User: A glutamate on one strand of this target stands out, with a run of the nanobody's CDR2 residues gathered around it. The target is an ACT domain-containing protein from a Gemmatimonadota bacterium.

Target sequence: MIARYRLSALMENSSALLLRFFACLVRHRIEILGIACTNPAGSPVYEMELSVRADADHVRRAVKQIGAFVGVVEIDYRMEEDDAPQVPSSRGGS

Starting nanobody: QVQLQESGGGLVQAGGSLRLSCAASGSTFSINNMGWYRQAPGKQRELLASIRWSGRTSYADSVKDRFTISRDNAKNTVYLQINSLKPEDTAVYYCNSIRYLSSRSRIDYWGQGTQVTVSS

The predicted pose of the binder on its target:
């Protein structure tokens, strides 16, 4: 089932690792919708956030593989809800 | 090089709420993650919630409906809102912060803790 996911990684600031990271996404047919990258001043690791569209199994496999890369501290993902017609009890802005 | 000071603990009745604060001082550059742990007498310290510099949060399943972590990077301060408190939440609550030296090496800093006591 194809849906939108948000991937979040904490990883080394390395061009070689970035190339491996994105190559893994392409290999698993994951469509990248948006990328954000932040790095606290002086930190050797940075946060990579991606919004993607993909099959659930492809995201799960890609995240598992990326989590095993040298230089990746952690990676997780969660399914994104589009602007939901119902506001849940948590914060869900319109 | 980093000092963490918790505040906001105390005695509260079951069903009540507290807001814990933790201010970081000293050499606070490169602090990626901040978090809250607790430890009850005779038990192991458990992770409750963490928050990255970006604001991304993670919660232990046992508390994710009742606890909310937030941070103010400008003040180097992390907060924990703890709601619907139960006697089982009685513990010393510790602030933690993490400076990464690399993807495989980090320094953890700990506060002295603040006591939370929930009476029934």
């Amino acid at each position: 089932m194809i849906a939108r996911y948000r991937l979040s990684a904490l990883m080394e600031n390395s061009s070689a690792l970035l190339l491996r990271f994105f190559a893994c996404l392409v290999r698993h047919r994951i469509e990248i919708l948006g990328i954000a990258c932040t790095n606290p001043a002086g930190s050797p690791v940075y946060e990579m956030e991606l919004s993607v569209r993909a099959d659930a199994d492809h995201v799960r496999r890609a995240v598992k593989q990326i989590g095993a890369f040298v230089g990746v501290v952690e990676i997780d993902y969660r399914m994104e809800e589009d602007d939901a017609p119902q506001v849940p009890s948590s914060r869900g802005g319109s | 090089q980093v000092q963490l000071q918790e505040s906001g603990g105390g005695l509260v009745q079951a069903g009540g709420s507290l807001r814990l604060s933790c201010a970081a001082s000293g050499s606070t550059f490169s602090i990626n993650n901040m978090g809250w742990y607790r430890q009850a007498p005779g038990k192991q310290r458990e992770l409750l919630a963490s928050i990255r510099w970006s604001g991304r949060t993670s919660y232990a399943d046992s508390v994710k409906d009742r606890f909310t972590i937030s941070r103010d990077n400008a003040k180097n301060t992390v907060y924990l809102q703890i709601n619907s408190l139960k006697p089982e939440d009685t513990a010393v609550y510790y602030c933690n912060s993490i400076r990464y030296l690399s993807s495989r090496s980090r320094i953890d800093y700990w506060g002295q803790g603040t006591q939370v006591t929930v009476s029934s």

How do the two meet?

Model: All structures and outcomes here are model predictions, not experimental findings. Numbering runs sequentially along each chain, without an antibody scheme. That glutamate is target E47, on a face of strands that also carries S8, E74 and D76 and meets the binder's CDR2. CDR1 lies against the target loop around S43, while CDR3 reaches L10, E12 and V73.

User: The starting nanobody is our working design, then. In its CDR3, Y100 rests on target L10, V45 and V73. What does Y100->I do?

Model: The candidate scores far below the working design, and no reliable binding pose emerges. Isoleucine is hydrophobic too, but it probably lacks the reach and broad ring needed to cover this nonpolar patch.

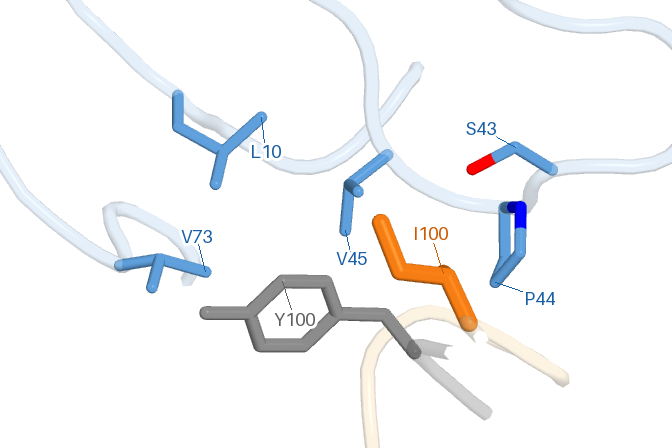
Y100->I, overlaid on the earlier pose near target L10, V45 and V73, with the old side chain gray, the new one orange and target residues blue. In every panel, a dashed line is a polar contact in that particular model; the description keeps to bonds found in a majority of the models.

User: Binder S103 hydrogen-bonds to target E12 and lies against E12 and G71. What about S103->T?

Model: It is far inferior by the score, and the model cannot place the binder with confidence. Threonine keeps the hydroxyl, so the likely trouble is its extra methyl group in a tight spot.

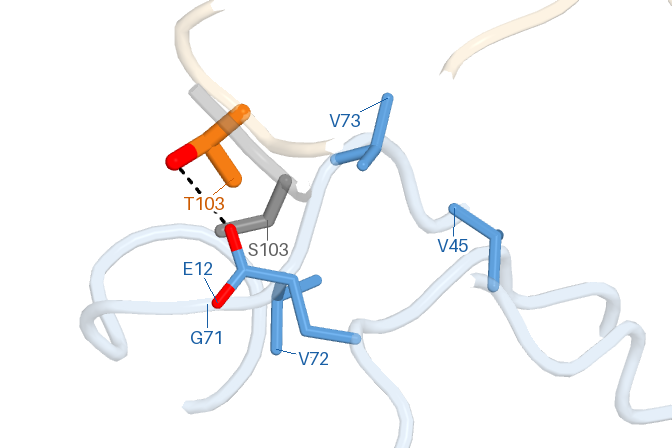
S103->T with target E12, G71 and V73.

User: Binder R52 hydrogen-bonds to target S8 and forms salt bridges with E47 and E74. How does R52->K/S103->Y fare, with the serine beside E12 changed as well?

Model: The calculation strongly disfavors it, leaving no dependable pose. Lysine preserves the charge, while tyrosine adds much bulk where even threonine is poorly tolerated. That makes position 103 a suspect, although the pair cannot separate the effects.

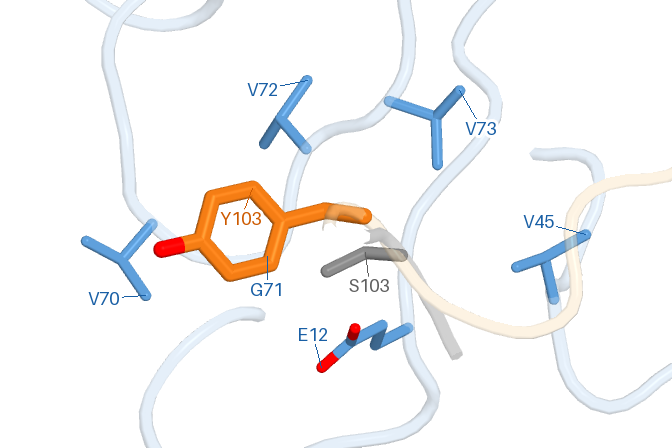
S103->Y with target E12, V70, G71 and V73.

User: T57 in CDR2 makes a backbone hydrogen bond to target R78. What happens with T57->S?

Model: The two designs are about level by the score, and T57 stays. Serine makes the same bond, as expected for a contact that runs through the binder's main chain.

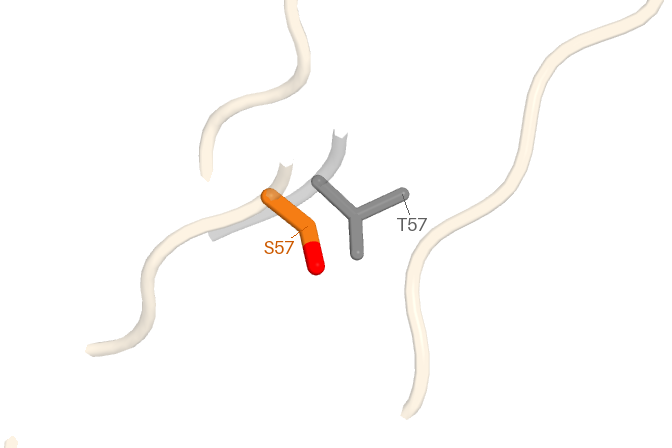
T57->S, with no target residue near enough to be drawn.

User: S30 in CDR1 hydrogen-bonds to the backbone of target A41, G42 and S43. Suppose we combine S30->D/S103->N, again altering the partner of E12.

Model: That candidate scores far below the working design, with no trustworthy pose. Aspartate cannot donate a side-chain hydrogen bond to backbone carbonyls, and asparagine may crowd position 103. Either or both could be responsible.

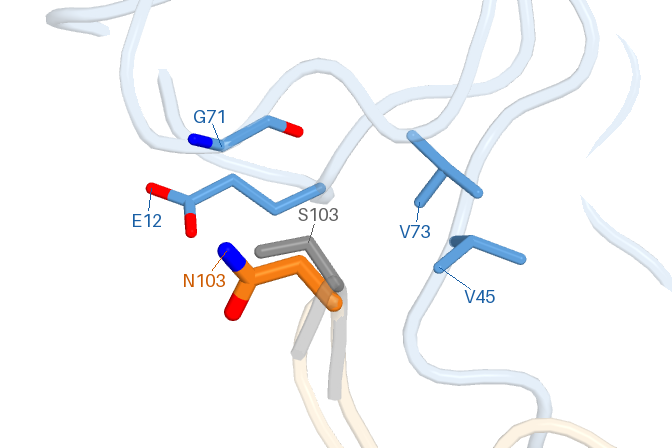
S103->N with target E12, V45, G71 and V73.

User: Binder W53 sits against target P40, and its backbone bonds to E47. How about W53->V?

Model: The calculation favors neither, so W53 remains. Valine touches target T38 and P40 but lacks the E47 bond. Elsewhere, binder S103 gains a backbone bond to E12, and R52 stops packing against E74. A smaller nonpolar group seems sufficient beside P40.

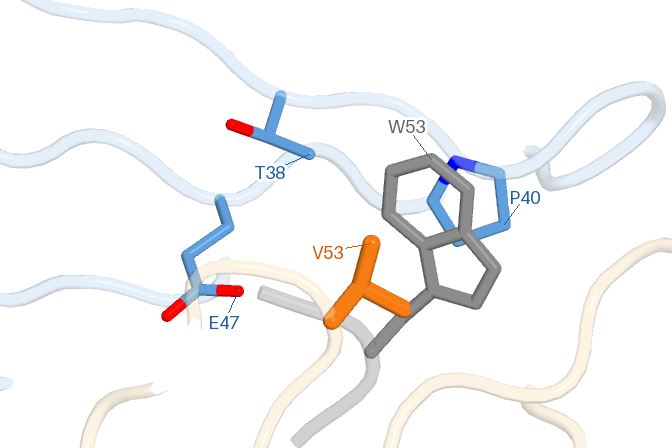
W53->V with target T38, P40 and E47.

User: Binder R56 touches target S8 and forms a salt bridge with D76, but is also near the positive R78. Binder S58 has no steady contact. What comes of R56->W/S58->N?

Model: This candidate is superior by the score and becomes the working design. W56 spreads across target R6, S8, D76, Y77 and R78, while N58 only grazes D76 and R78. Binder N32 also gains a bond to the backbone of target V45. A broad, neutral ring plausibly covers the strands better and removes the repulsion from R78, though neither replacement is tested alone.

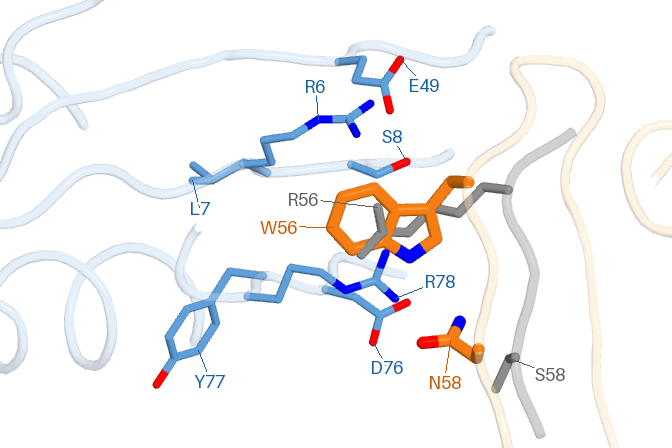
R56->W/S58->N with target R6, S8, D76, Y77 and R78.

User: Binder R52 now hydrogen-bonds to target S8, packs against S8, L10, E47 and E74, and forms salt bridges with E74 and D76. What does R52->K do by itself?

Model: It scores above the working design and is carried forward. K52 keeps the S8 bonds and both salt bridges, with its packing narrowed to E74. Binder N58 gains a hydrogen bond to D76, while S30 loses packing against S43, as does S103 against E12. The slimmer cation may fit better beside W56. This also points to S103->Y as the problem in the earlier pair, although the background differs.

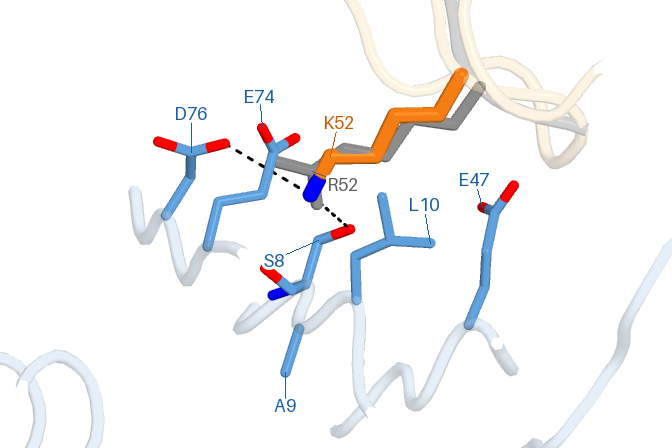
R52->K with target S8, L10, E47, E74 and D76.

User: Binder S30 now only brushes target P40, A41 and S43. Binder S54 bonds to E47 through its backbone and to E47 and E49 through its side chain. What about S30->D/S54->P?

Model: The pair is heavily disfavored by the calculation, and no convincing pose is found. Proline removes both the hydroxyl and the backbone NH, so it probably cannot satisfy those glutamates. The aspartate's share is unknown.

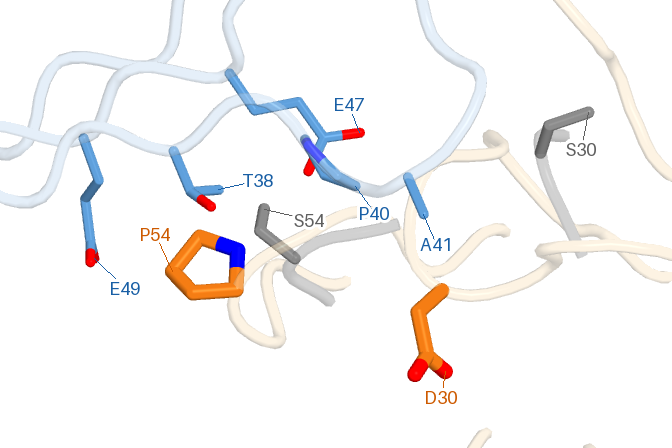
S30->D/S54->P with target P40, A41, E47 and E49.

User: N32 in CDR1 hydrogen-bonds to target S43, and binder S103 still bonds to E12 and touches G71. How does N32->E/S103->L compare?

Model: By the score it is far inferior. E32 keeps the S43 bond and packs against S43 and V45, whereas L103 touches E12 without a hydrogen bond. Binder W56 gains contact with L7, but W53 loses its backbone bond to E47. Added negative charge near an acidic face and the lost serine hydroxyl are both plausible costs.

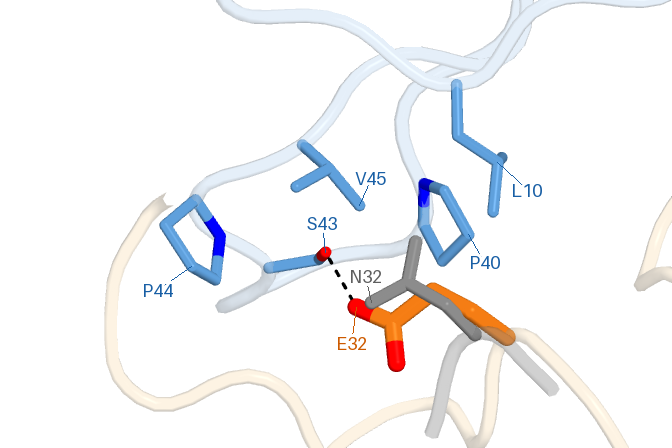
N32->E with target P40, S43 and V45.

User: Binder S102 makes only glancing contact with target P44 and V45. What if we take N32->M/S102->D, again changing the partner of S43?

Model: The candidate scores far below the working design and has no reliable pose. Methionine gives up the amide that bonds to S43, and aspartate puts a charge beside nonpolar residues. Either might explain it.

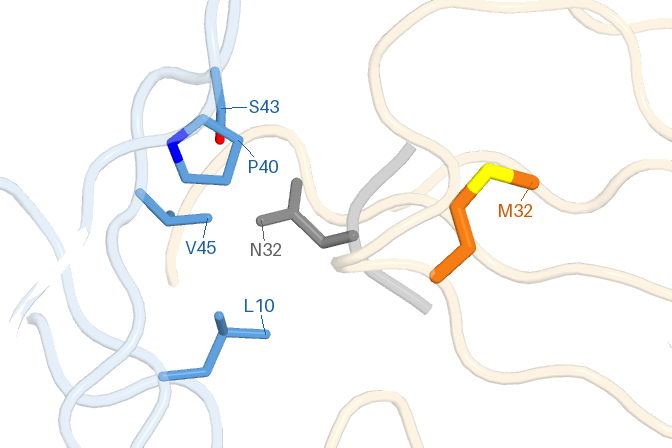
N32->M with target L10, P40, S43 and V45.

User: Binder L101 hardly reaches target P44. What is the effect of L101->M?

Model: The calculation disfavors it by a wide margin. M101 touches P44 just as lightly, so local contacts do not explain this. Elsewhere, binder N32 loses its bond to S43 and K52 its bonds to S8, while W53 picks up L10, E47 and M48. Leucine may help hold the binder's loops in shape.

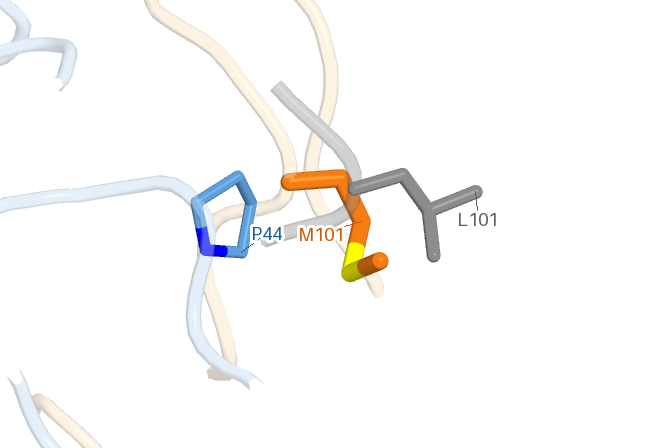
L101->M beside target P44.

User: Back in CDR1, S30 still just skims target P40, A41 and S43. What about S30->W?

Model: It is favored by the calculation and becomes the working design. W30 lies against target P40, G42, S43 and P44. Proline rings and a glycine backbone offer good surfaces for an aromatic ring, which probably turns a marginal contact into useful packing.

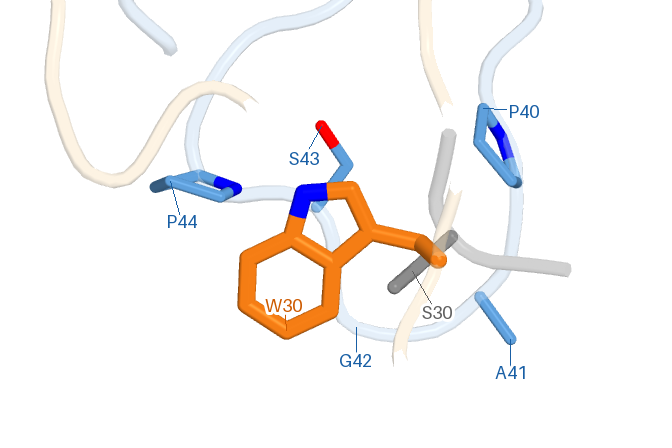
S30->W with target P40, G42, S43 and P44.

User: Binder S54 keeps its bonds to target E47 and E49. How does S54->P fare alone?

Model: It scores far below the working design, and the binder's placement becomes uncertain. Proline is thus enough for a large loss without S30->D, presumably because it removes hydrogen-bond donors and constrains the loop.

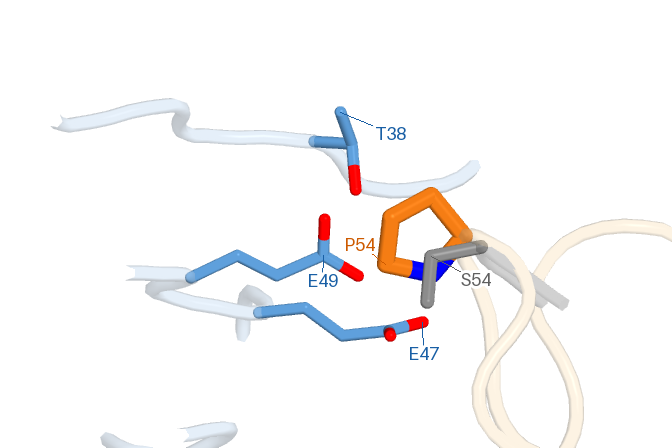
S54->P, overlaid on the earlier pose, with target T38, E47 and E49.

User: Take S54->Y/L101->E, replacing that same partner of E47 and E49 along with the leucine near P44. What happens?

Model: This pair is much inferior by the score. Y54 packs against target S8 and E49 and bonds to D76 instead of the glutamates, while E101 only grazes P44 and V45. Binder F29 and S103 gain contacts, but N32 loses its S43 bond, K52 its bond to the S8 backbone, and W53 its contact with T38. Tyrosine seems too long to stand in for serine, though changing L101 may also contribute.

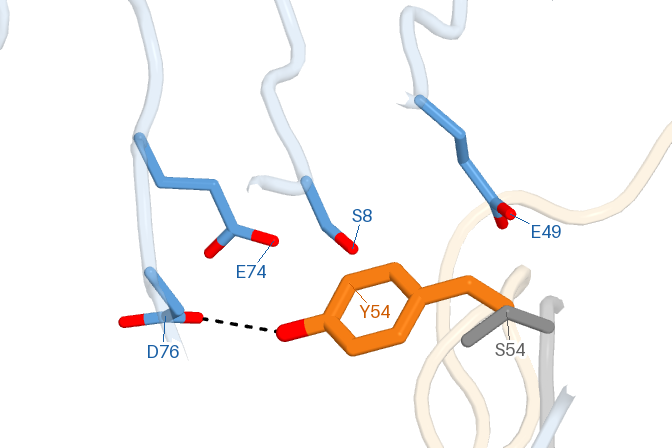
S54->Y with target S8, E49, E74 and D76, the old binder overlaid on the new pose.

User: Binder W30 covers the target loop at P40, G42, S43 and P44, while binder R104 has no steady contact. What does W30->S/R104->S give?

Model: It is strongly disfavored by the calculation. S30 only brushes P40 and A41, S104 makes no lasting contact, and binder W53 loses T38. This agrees with the benefit of S30->W alone, but R104 could matter indirectly too.

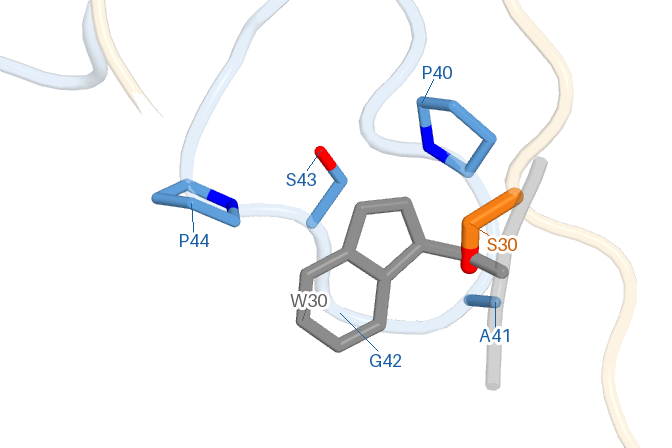
W30->S with target P40, A41, G42, S43 and P44.

User: Binder W56 spans target R6 to S8 and D76 to R78, and S54 bonds to E47 and E49. How about S54->N/W56->R?

Model: The candidate scores far below the working design, and the pose shifts. N54 merely touches target S8, and R56 forms a salt bridge with D76 but covers little else. Binder W53 gains contact with S8, A9 and L10, while W30 loses P44, N32 its S43 bond, and K52 its bond to the S8 backbone. The salt bridge apparently cannot repay the combined loss of ring packing and serine bonds.

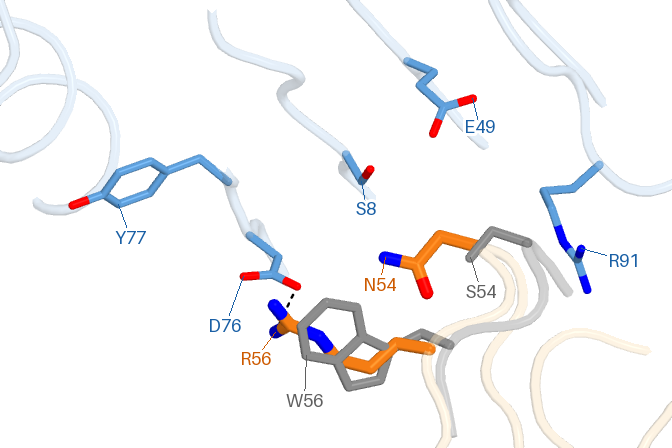
S54->N/W56->R with target S8, E49, D76 and Y77, the old binder overlaid on the new pose.

User: Which design is best overall, and what does this target want from a binder?

Model: The best carries S30->W/R52->K/R56->W/S58->N. It scores far above the starting nanobody and has a confidently predicted interface, although real binding is unknown.

Final sequence: QVQLQESGGGLVQAGGSLRLSCAASGSTFWINNMGWYRQAPGKQRELLASIKWSGWTNYADSVKDRFTISRDNAKNTVYLQINSLKPEDTAVYYCNSIRYLSSRSRIDYWGQGTQVTVSS

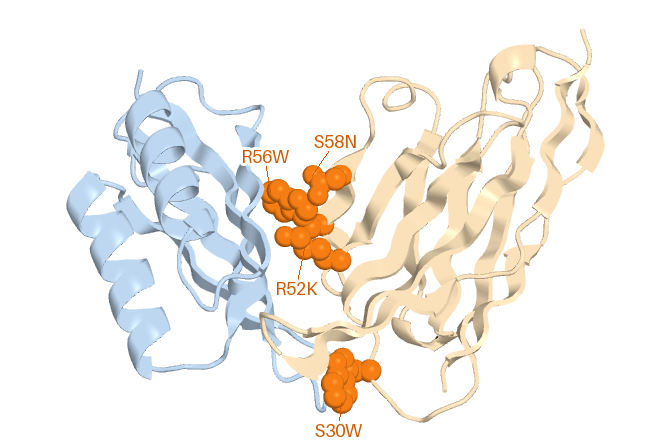
The whole final complex, with the target pale blue, the binder pale orange and side chains that differ from the start as orange spheres.

The predictions favor aromatic rings on the target's broad surfaces: binder W30 on the loop from P40 to P44, W56 across the strands bearing R6 and R78, and Y100 over L10, V45 and V73. For the acidic center they favor K52, pairing with target E74 and D76 and bonding to S8, and a small hydroxyl at binder position 54 for E47 and E49.

Short polar residues complete the interface, with binder N32 bonding to target S43, S103 to E12 and N58 to D76. The evidence for N32, W56 and N58 comes only from paired replacements. Position 53 tolerates valine, and position 57 tolerates serine.

The predictions argue against isoleucine at 100, proline at 54, larger side chains at 103, and replacing L101 despite its slight contact. Every candidate that adds an acidic residue also scores far lower, though always with another replacement alongside, so negative charge is a likely but unproven liability.